# A nanobody against a helix-turn-helix regulator from Neisseriaceae

A tryptophan, the only one in the target sequence, sits on a helix near the N-terminus of this helix-turn-helix transcriptional regulator from Neisseriaceae. The starting nanobody lays its CDR3 against it. All structures and binding changes described here come from a computational model, and none has been observed experimentally.

Target: MKINEKIKWIRERSGLSQEGMAEKLGLATSTYSKMEQGRINISLQRLEKIASILGMNTVDLLENGGHLVCLVSENNSSNYYGVSAELSAELERYKLMLQHKDELIEKQRELLEQQKRELAALNEIIALMKGRSS

Starting nanobody: QVQLVESGGGSAQPGGSLRLSCAVSGSISKIFILGWFRQAPGKQRELVARIGVANGVINYADSVKGRFTISRDNGWNTVYLQSNSLKPEDSAVYYCNVIGRLYGYPDLSEYWGQGTQVTVSS

Predicted starting complex, target first:
Amino acid sequence: MKINEKIKWIRERSGLSQEGMAEKLGLATSTYSKMEQGRINISLQRLEKIASILGMNTVDLLENGGHLVCLVSENNSSNYYGVSAELSAELERYKLMLQHKDELIEKQRELLEQQKRELAALNEIIALMKGRSS
Amino acid sequence: QVQLVESGGGSAQPGGSLRLSCAVSGSISKIFILGWFRQAPGKQRELVARIGVANGVINYADSVKGRFTISRDNGWNTVYLQSNSLKPEDSAVYYCNVIGRLYGYPDLSEYWGQGTQVTVSS
């Protein structure tokens, strides 16, 4: 999904009109509409503002198909960087490693909650045994 | 798989309150946006409230502003909707909604709960 299409997709689900987005960005509605259509490039500064309005990090909005794609403003021009196939493969490997570690963390959290429940159950049994003895 | 389980629905009198909860679980690698939508019989599903995880930005539908409050827990595995000053117009099935990324998938994904009924007596 291209960056302009992601922005439109999220905006529609956020209850924001193109006019509302344009107002928050200080733009004419027609200018903003052209950005969503992909007819005008979106500068990094503008993308940061858009991401903030939508409640997302700029990096998460820029991520596309396992590749990091950056729009870079350089001396009043915007540049579109692609990452080489080799770098893209390495970034994808790191992404998968991070995803695996997130899964392990979630499994560890579940185990901790199970252990907490087991401790609570044992403590109740101990309390019942003490109540019967007294 | 991603599961969204809503709870806290039910019946209320006009002017009453309900607190809805939605627990998010499963193979989601990152959550970006949490929200609530609703659908009354014969009507289109509409946004009620949403919250962006990155910076806490919240958007409410005009019909619920000042009456409803969206929040989440610190782990962003649960989203809440505190629904105050309920009106008969608020009667609908309320759906939890998550925008995020699954493990192994490159693009954004959207997930919906099964819904919980809210009924406000007329």
């Amino acid at each position: 999904m291209k960056i302009n299409e992601k922005i439109k997709w999220i905006r529609e689900r956020s209850g924001l009109s193109q006019e509302g987005m344009a107002e928050k960005l200080g733009l004419a509605t027609s200018t903003y509409s052209k950005m969503e259509q992909g007819r005008i490039n979106i500068s990094l500064q503008r993308l940061e503002k858009i991401a903030s309005i939508l409640g997302m990090n700029t990096v998460d909005l820029l991520e596309n198909g396992g590749h990091l794609v950056c729009l870079v403003s350089e001396n009043n021009s915007s540049n579109y960087y692609g990452v080489s196939a080799e770098l893209s493969a390495e970034l994808e490997r790191y992404k998968l490693m991070l995803q695996h570690k997130d899964e392990l963390i979630e499994k560890q959290r579940e185990l901790l909650e199970q252990q907490k429940r087991e401790l609570a159950a044992l403590n109740e049994i101990i309390a019942l045994m003490k109540g019967r003895s007294s | 798989q991603v599961q969204l389980v809503e709870s806290g629905g039910g019946s209320a009198q006009p002017g009453g309150s309900l607190r809805l909860s939605c627990a998010v679980s499963g193979s989601i690698s990152k959550i970006f946006i949490l929200g609530w939508f609703r659908q009354a019989p014969g009507k289109q599903r509409e946004l009620v409230a949403r919250i962006g995880v990155a910076n806490g930005v919240i958007n409410y539908a005009d019909s619920v502003k000042g009456r409803f409050t969206i929040s989440r827990d610190n782990g962003w595995n649960t989203v809440y909707l505190q629904s105050n000053s309920l009106k008969p117009e608020d009667s609908a099935v309320y759906y939890c909604n998550v925008i995020g990324r699954l493990y192994g998938y490159p693009d954004l994904s959207e997930y919906w709960g099964q819904g919980t009924q809210v009924t406000v007596s007329s």

Numbering is sequential along each chain and follows no antibody scheme. In CDR3, I99, L108 and E110 surround that tryptophan, the target's W9, and between them reach its neighbours I10 and R13. CDR2 meets the target loop from G55 to N57, while CDR1 rests on M56 and D60. Each variant is compared with the working design, the best so far, and its changes are kept only if it comes out ahead.

## I33→Y/L108→A

This variant comes out far behind in the prediction, with no reliable pose. In the starting design, I33 of CDR1 grazes the target's I10, L54 and M56, and L108 lies against W9 and I10. Tyrosine may crowd the first spot and alanine underfill the second, but this variant cannot separate the two.

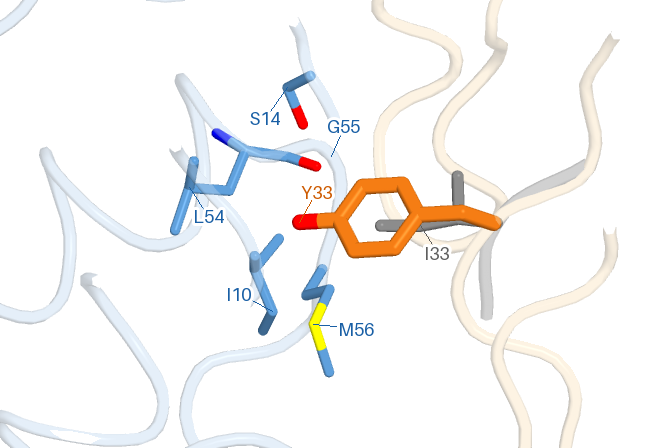
I33→Y overlaid on the earlier pose near target I10, L54 and M56, with the old side chain gray, the new one orange and target residues blue. These views use one predicted model apiece and draw its polar contacts as dashes; a bond that most other predictions lack is treated as absent in the text.

## F32→N/G52→A

Together these changes are predicted to be harmless. In CDR1, asparagine keeps the phenylalanine's contact with target M56 and turns its packing against D60 into a hydrogen bond. In CDR2, the new methyl group settles against target G55. Contacts appear elsewhere, but the binder's A54 and N55 each lose a hydrogen bond, so gains and losses may cancel.

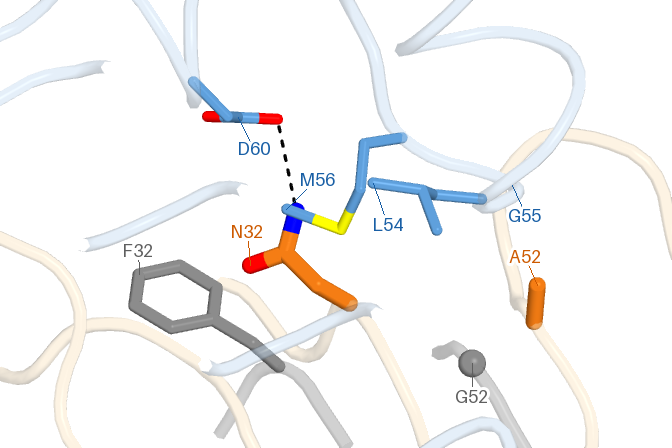
F32→N/G52→A beside target G55, M56 and D60.

## F32→Y

The prediction is essentially level. Tyrosine covers the target's M56 and D60 just as phenylalanine does, and its hydroxyl finds no new partner.

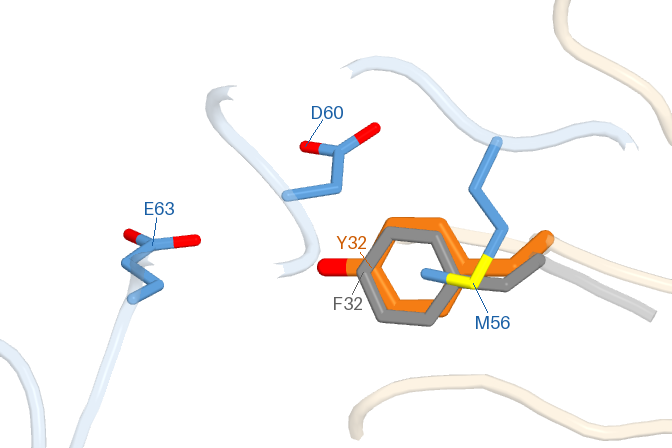
F32→Y with target M56, D60 and E63.

## A54→V

Valine here is predicted to bind worse. The CDR2 alanine makes a backbone-to-backbone hydrogen bond with target G55 and nestles against M56 and N57. Valine retains only the N57 contact, and the binder's N55 loses a hydrogen bond to target S52. A branched side chain probably keeps the two backbones from approaching closely.

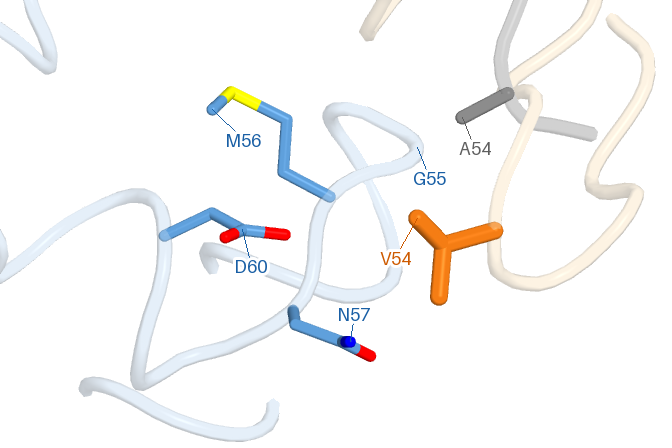
A54→V against target G55, M56 and N57.

## K30→Y/V57→I

The pair is predicted to be very harmful, and the model finds no convincing pose. Tyrosine cannot replace the salt bridge between CDR1's K30 and target D60. The binder's V57, in CDR2, only brushes target S52, I53 and G55, and isoleucine adds bulk there. The lost charge is a plausible cause, though either change could contribute.

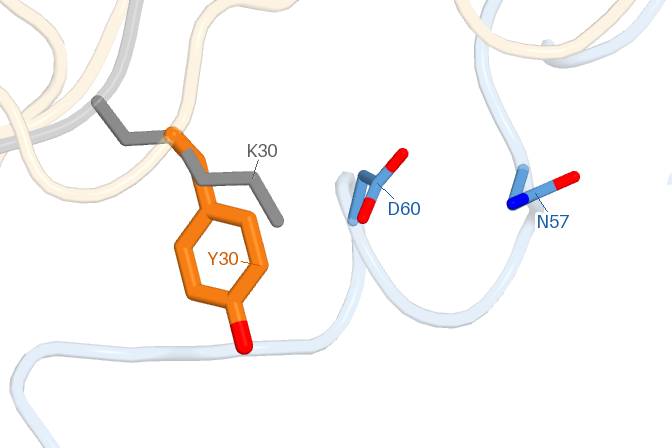
K30→Y near target N57 and D60.

## I99→H/Y103→R

This CDR3 variant comes out behind in the prediction. Histidine still lies against target W9 and R13, though it is more polar and differently shaped than isoleucine. Arginine gives up the tyrosine's contact with target D102 and finds no lasting replacement. The binder's N55 also loses a hydrogen bond to target S52, so no single cause stands out.

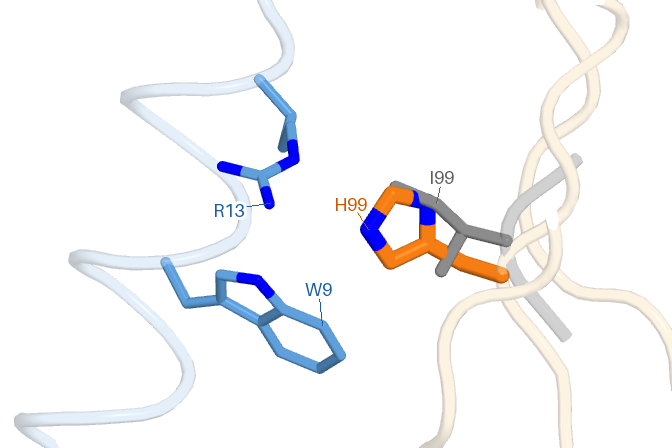
I99→H beside target W9 and R13.

## Y105→E/L108→M

This variant is predicted to bind better and becomes the working design. Leucine at 108 touches target W9 and I10, and the longer, more flexible methionine reaches K6 and M56 as well. Position 105, also in CDR3, has no persistent target contact with either residue. The wider hydrophobic contact is a tempting explanation, but an indirect effect of the glutamate remains possible.

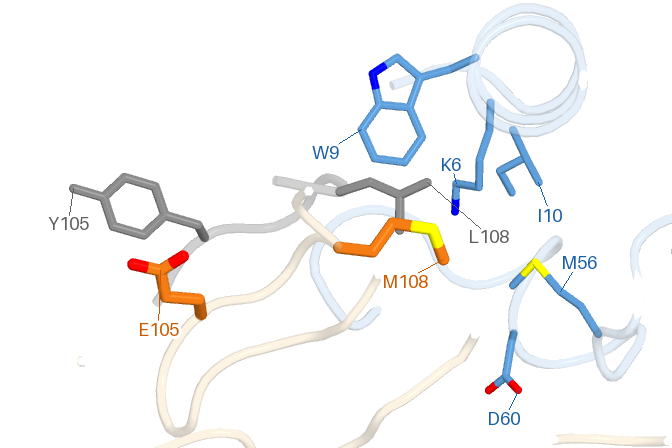
Y105→E/L108→M, with target K6, W9, I10 and M56.

## E110→V

Valine comes out ahead in the prediction and joins the working design. It gives up the CDR3 glutamate's salt bridge to target R13 while staying against both W9 and R13. The binder's I33 and framework F37 now meet target S14, and F37 also reaches G15, although R50 loses its hydrogen bond to S14. A compact nonpolar group may suit the tryptophan and the arginine's aliphatic stem better than a carboxylate, which is costly to strip of water.

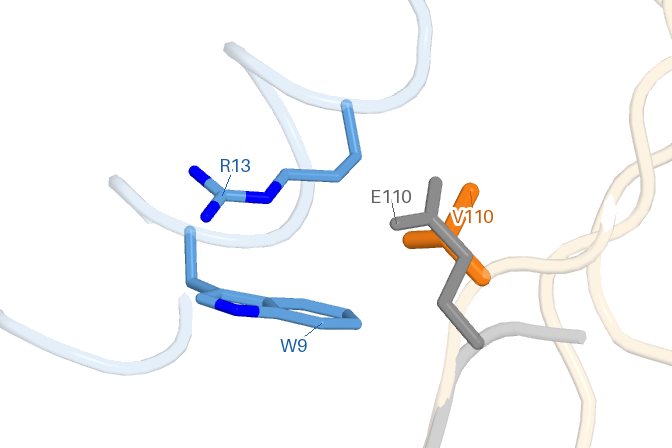
E110→V against target W9 and R13.

## K30→Y/P106→Y

The variant is predicted to bind much worse. In CDR3, tyrosine trades the proline's contact with target G65 for packing and hydrogen bonds to the backbone of E63 and N64. Tyrosine at 30 loses the D60 salt bridge and only skims target N57. The binder's I33 and A54 also lose contact with M56 and N57, respectively. Both poor variants containing K30→Y carry a second change, so the case for lysine is suggestive only.

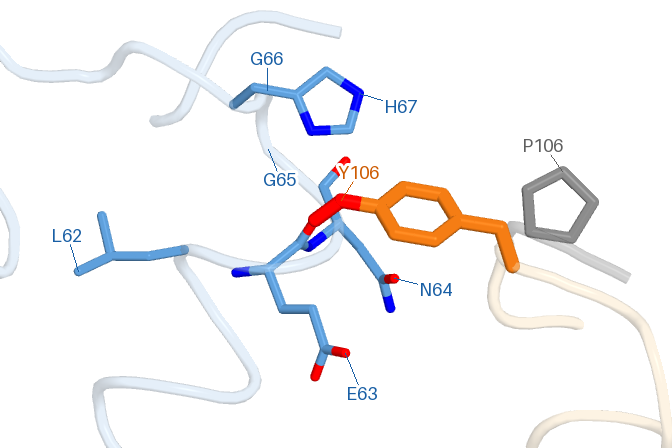
P106→Y alongside target E63, N64 and G65.

## M108→I

Isoleucine is predicted to make little difference, so methionine stays. It holds target W9 and I10 but no longer reaches K6 or M56. The binder's I99 loses contact with W9, while N97 gains a hydrogen bond to the backbone of target R13. Methionine's extra reach thus seems dispensable, which weakens it as the explanation for the Y105→E/L108→M gain.

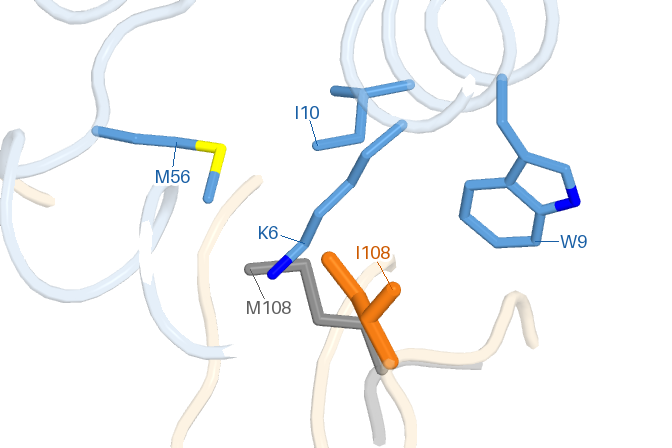
M108→I near target K6, W9, I10 and M56, with the old binder overlaid on the new pose.

## V57→Q/S109→G

These changes come out about even in the prediction. Glutamine, like valine, only grazes the target around S52, I53 and G55, and CDR3 position 109 hardly meets W9 as either serine or glycine. Both look peripheral, and the accompanying loss of the binder's I99 contact with W9 carries no evident net cost.

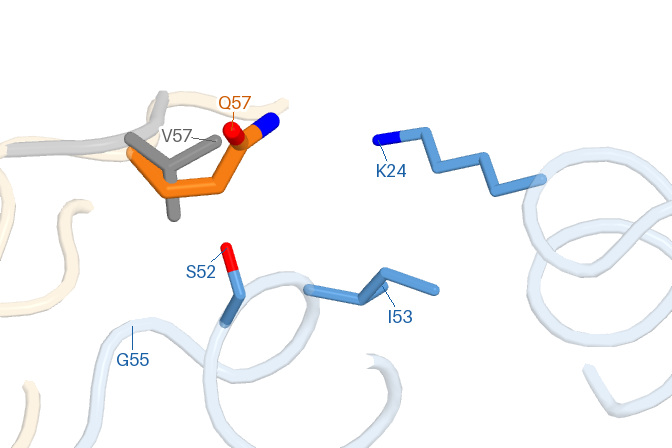
V57→Q near target K24, S52, I53 and G55, with the old binder overlaid on the new pose.

## A54→N/N97→Y

This pair falls far behind in the prediction. Locally it looks attractive: asparagine keeps the alanine's contacts and adds a hydrogen bond to target N57, while tyrosine at the base of CDR3 turns a glancing contact with R13 into a hydrogen bond to its backbone. However, the binder's I33 comes away from target S14 and M56, and F37 from S14. One or both larger side chains may prop the surfaces apart.

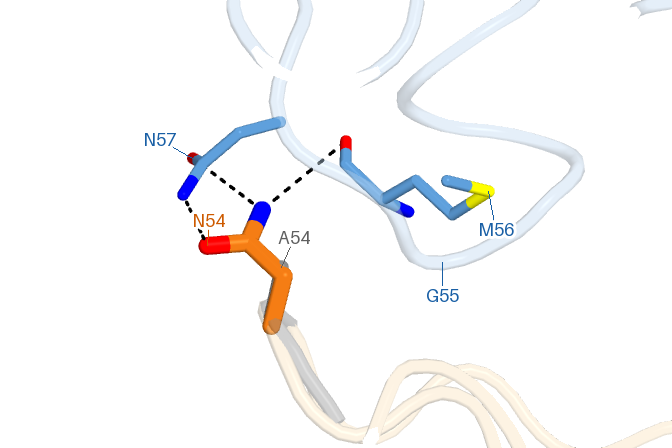
A54→N beside target G55, M56 and N57, with the old binder overlaid on the new pose.

## I99→V

Removing this single carbon is predicted to be very harmful. Isoleucine fits against target W9, R13 and S14, whereas valine scarcely reaches W9. The binder's I33 also loses S14 and M56, and its V53 loses a backbone hydrogen bond to target G55. The full isoleucine side chain seems to help seat all three CDRs.

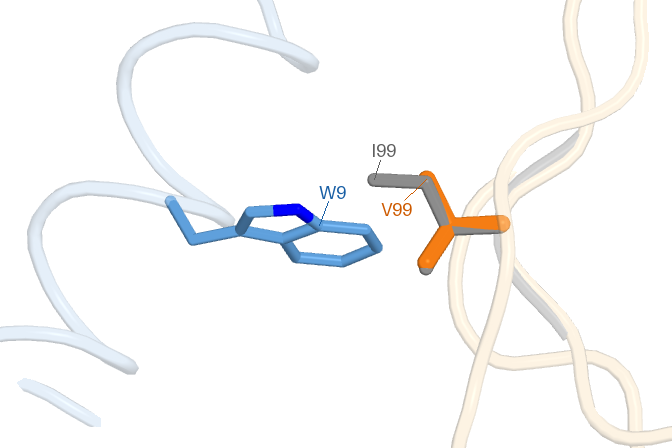
I99→V next to target W9, with the old binder overlaid on the new pose.

## G52→K/M108→P

The variant is predicted to bind far worse and has no dependable pose. Lysine puts a long, charged side chain where the binder's glycine lies beside target L54 and G55. Proline constrains the CDR3 backbone and is unlikely to replace methionine's contacts with target K6, W9, I10 and M56. Either could be enough.

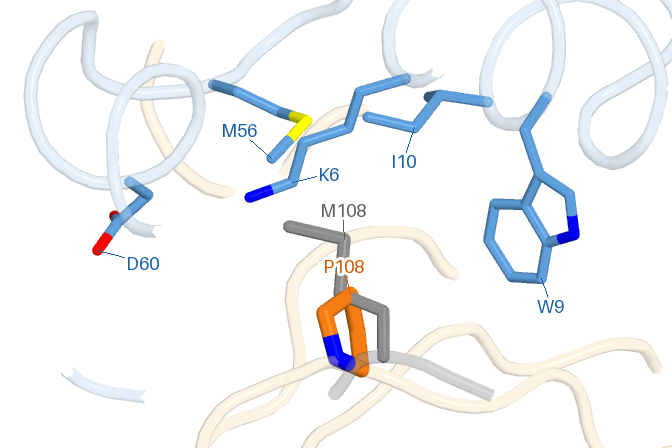
M108→P overlaid on the earlier pose near target K6, W9, I10 and M56.

## R101→H

Histidine is predicted to be harmless, with no advantage. The CDR3 arginine's salt bridge to target E63 dwindles to a faint contact, while the binder's N97 gains a hydrogen bond to the backbone of R13. The salt bridge may contribute little, or the new bond may offset its loss.

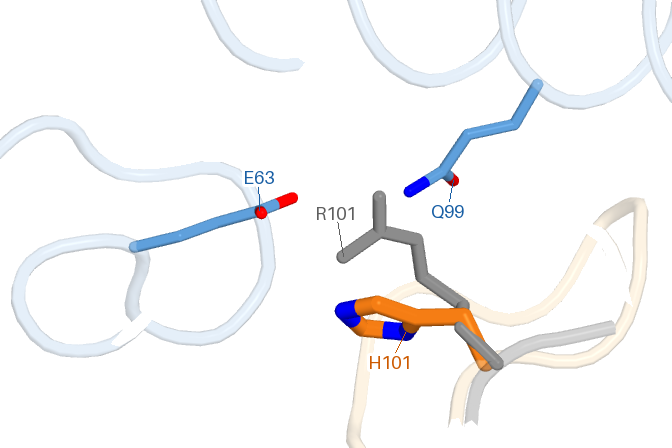
R101→H near target E63, with the old binder overlaid on the new pose.

## I33→Y

On its own, this change comes out far behind in the prediction, leaving no credible pose. In the working design, I33 fits against target S14 and M56, where a tyrosine ring probably has no room. This could also account for the I33→Y/L108→A result, so that variant says little about alanine at 108.

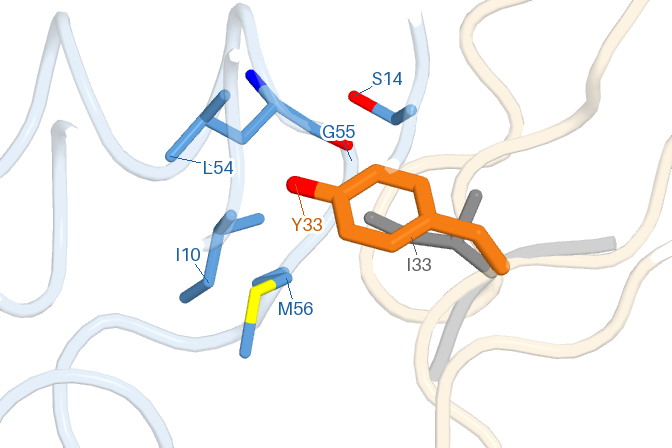
I33→Y overlaid on the earlier pose near target I10, S14 and M56.

## F32→L/R101→H

The combination is predicted to bind worse. Histidine again gives up the salt bridge to target E63. Leucine keeps the phenylalanine's contact with D60 but misses M56, which the binder's M108 also loses. Since R101→H alone is neutral, suspicion falls on leucine, alone or in combination. The asparagine and tyrosine tolerated at 32 both keep the M56 contact.

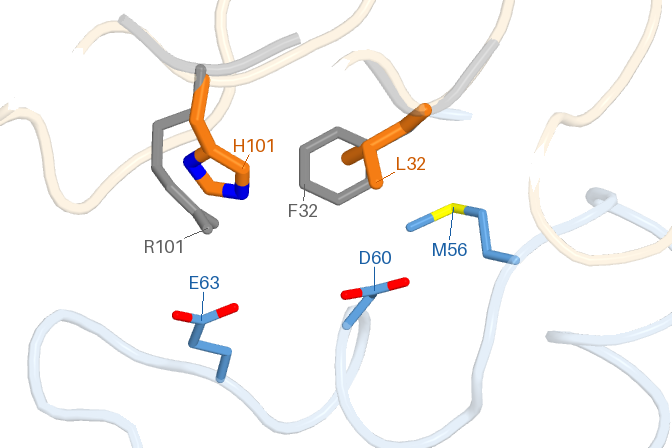
F32→L/R101→H near target M56, D60 and E63, with the old binder overlaid on the new pose.

## What this target wants from a binder

The best design carries Y105→E/L108→M/E110→V. It is predicted to bind far better than the starting nanobody, and its modelled interface is moderately confident.

Final nanobody: QVQLVESGGGSAQPGGSLRLSCAVSGSISKIFILGWFRQAPGKQRELVARIGVANGVINYADSVKGRFTISRDNGWNTVYLQSNSLKPEDSAVYYCNVIGRLYGEPDMSVYWGQGTQVTVSS

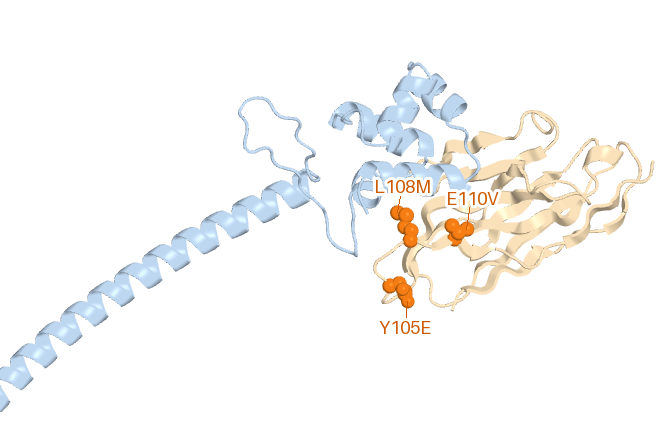
The whole final complex, with the target pale blue, the binder pale orange and the side chains that differ from the start as orange spheres.

The predictions favor well-fitted hydrophobic side chains around the target's W9, I10, R13 and S14. That means isoleucine at binder position 99, methionine or isoleucine at 108, and valine over glutamate at 110, even at the price of a salt bridge. Target M56 is best met by isoleucine at 33 and by a residue at 32 that stays in contact with it, such as phenylalanine or tyrosine.

Along the target's G55 loop, the predictions favor backbone hydrogen bonding from CDR2, with small residues at binder positions 52 and 54. Lysine at 30, opposite target D60, seems worth keeping, though it is never changed alone. The salt bridge from 101 to target E63 appears optional, and binder positions 57 and 109 tolerate glutamine and glycine.

The clearest things to avoid are tyrosine at 33, valine at 54 and shortening the side chain at 99. New hydrogen bonds bring no predicted gain in variants that also lose the close packing against the target's S14 or M56.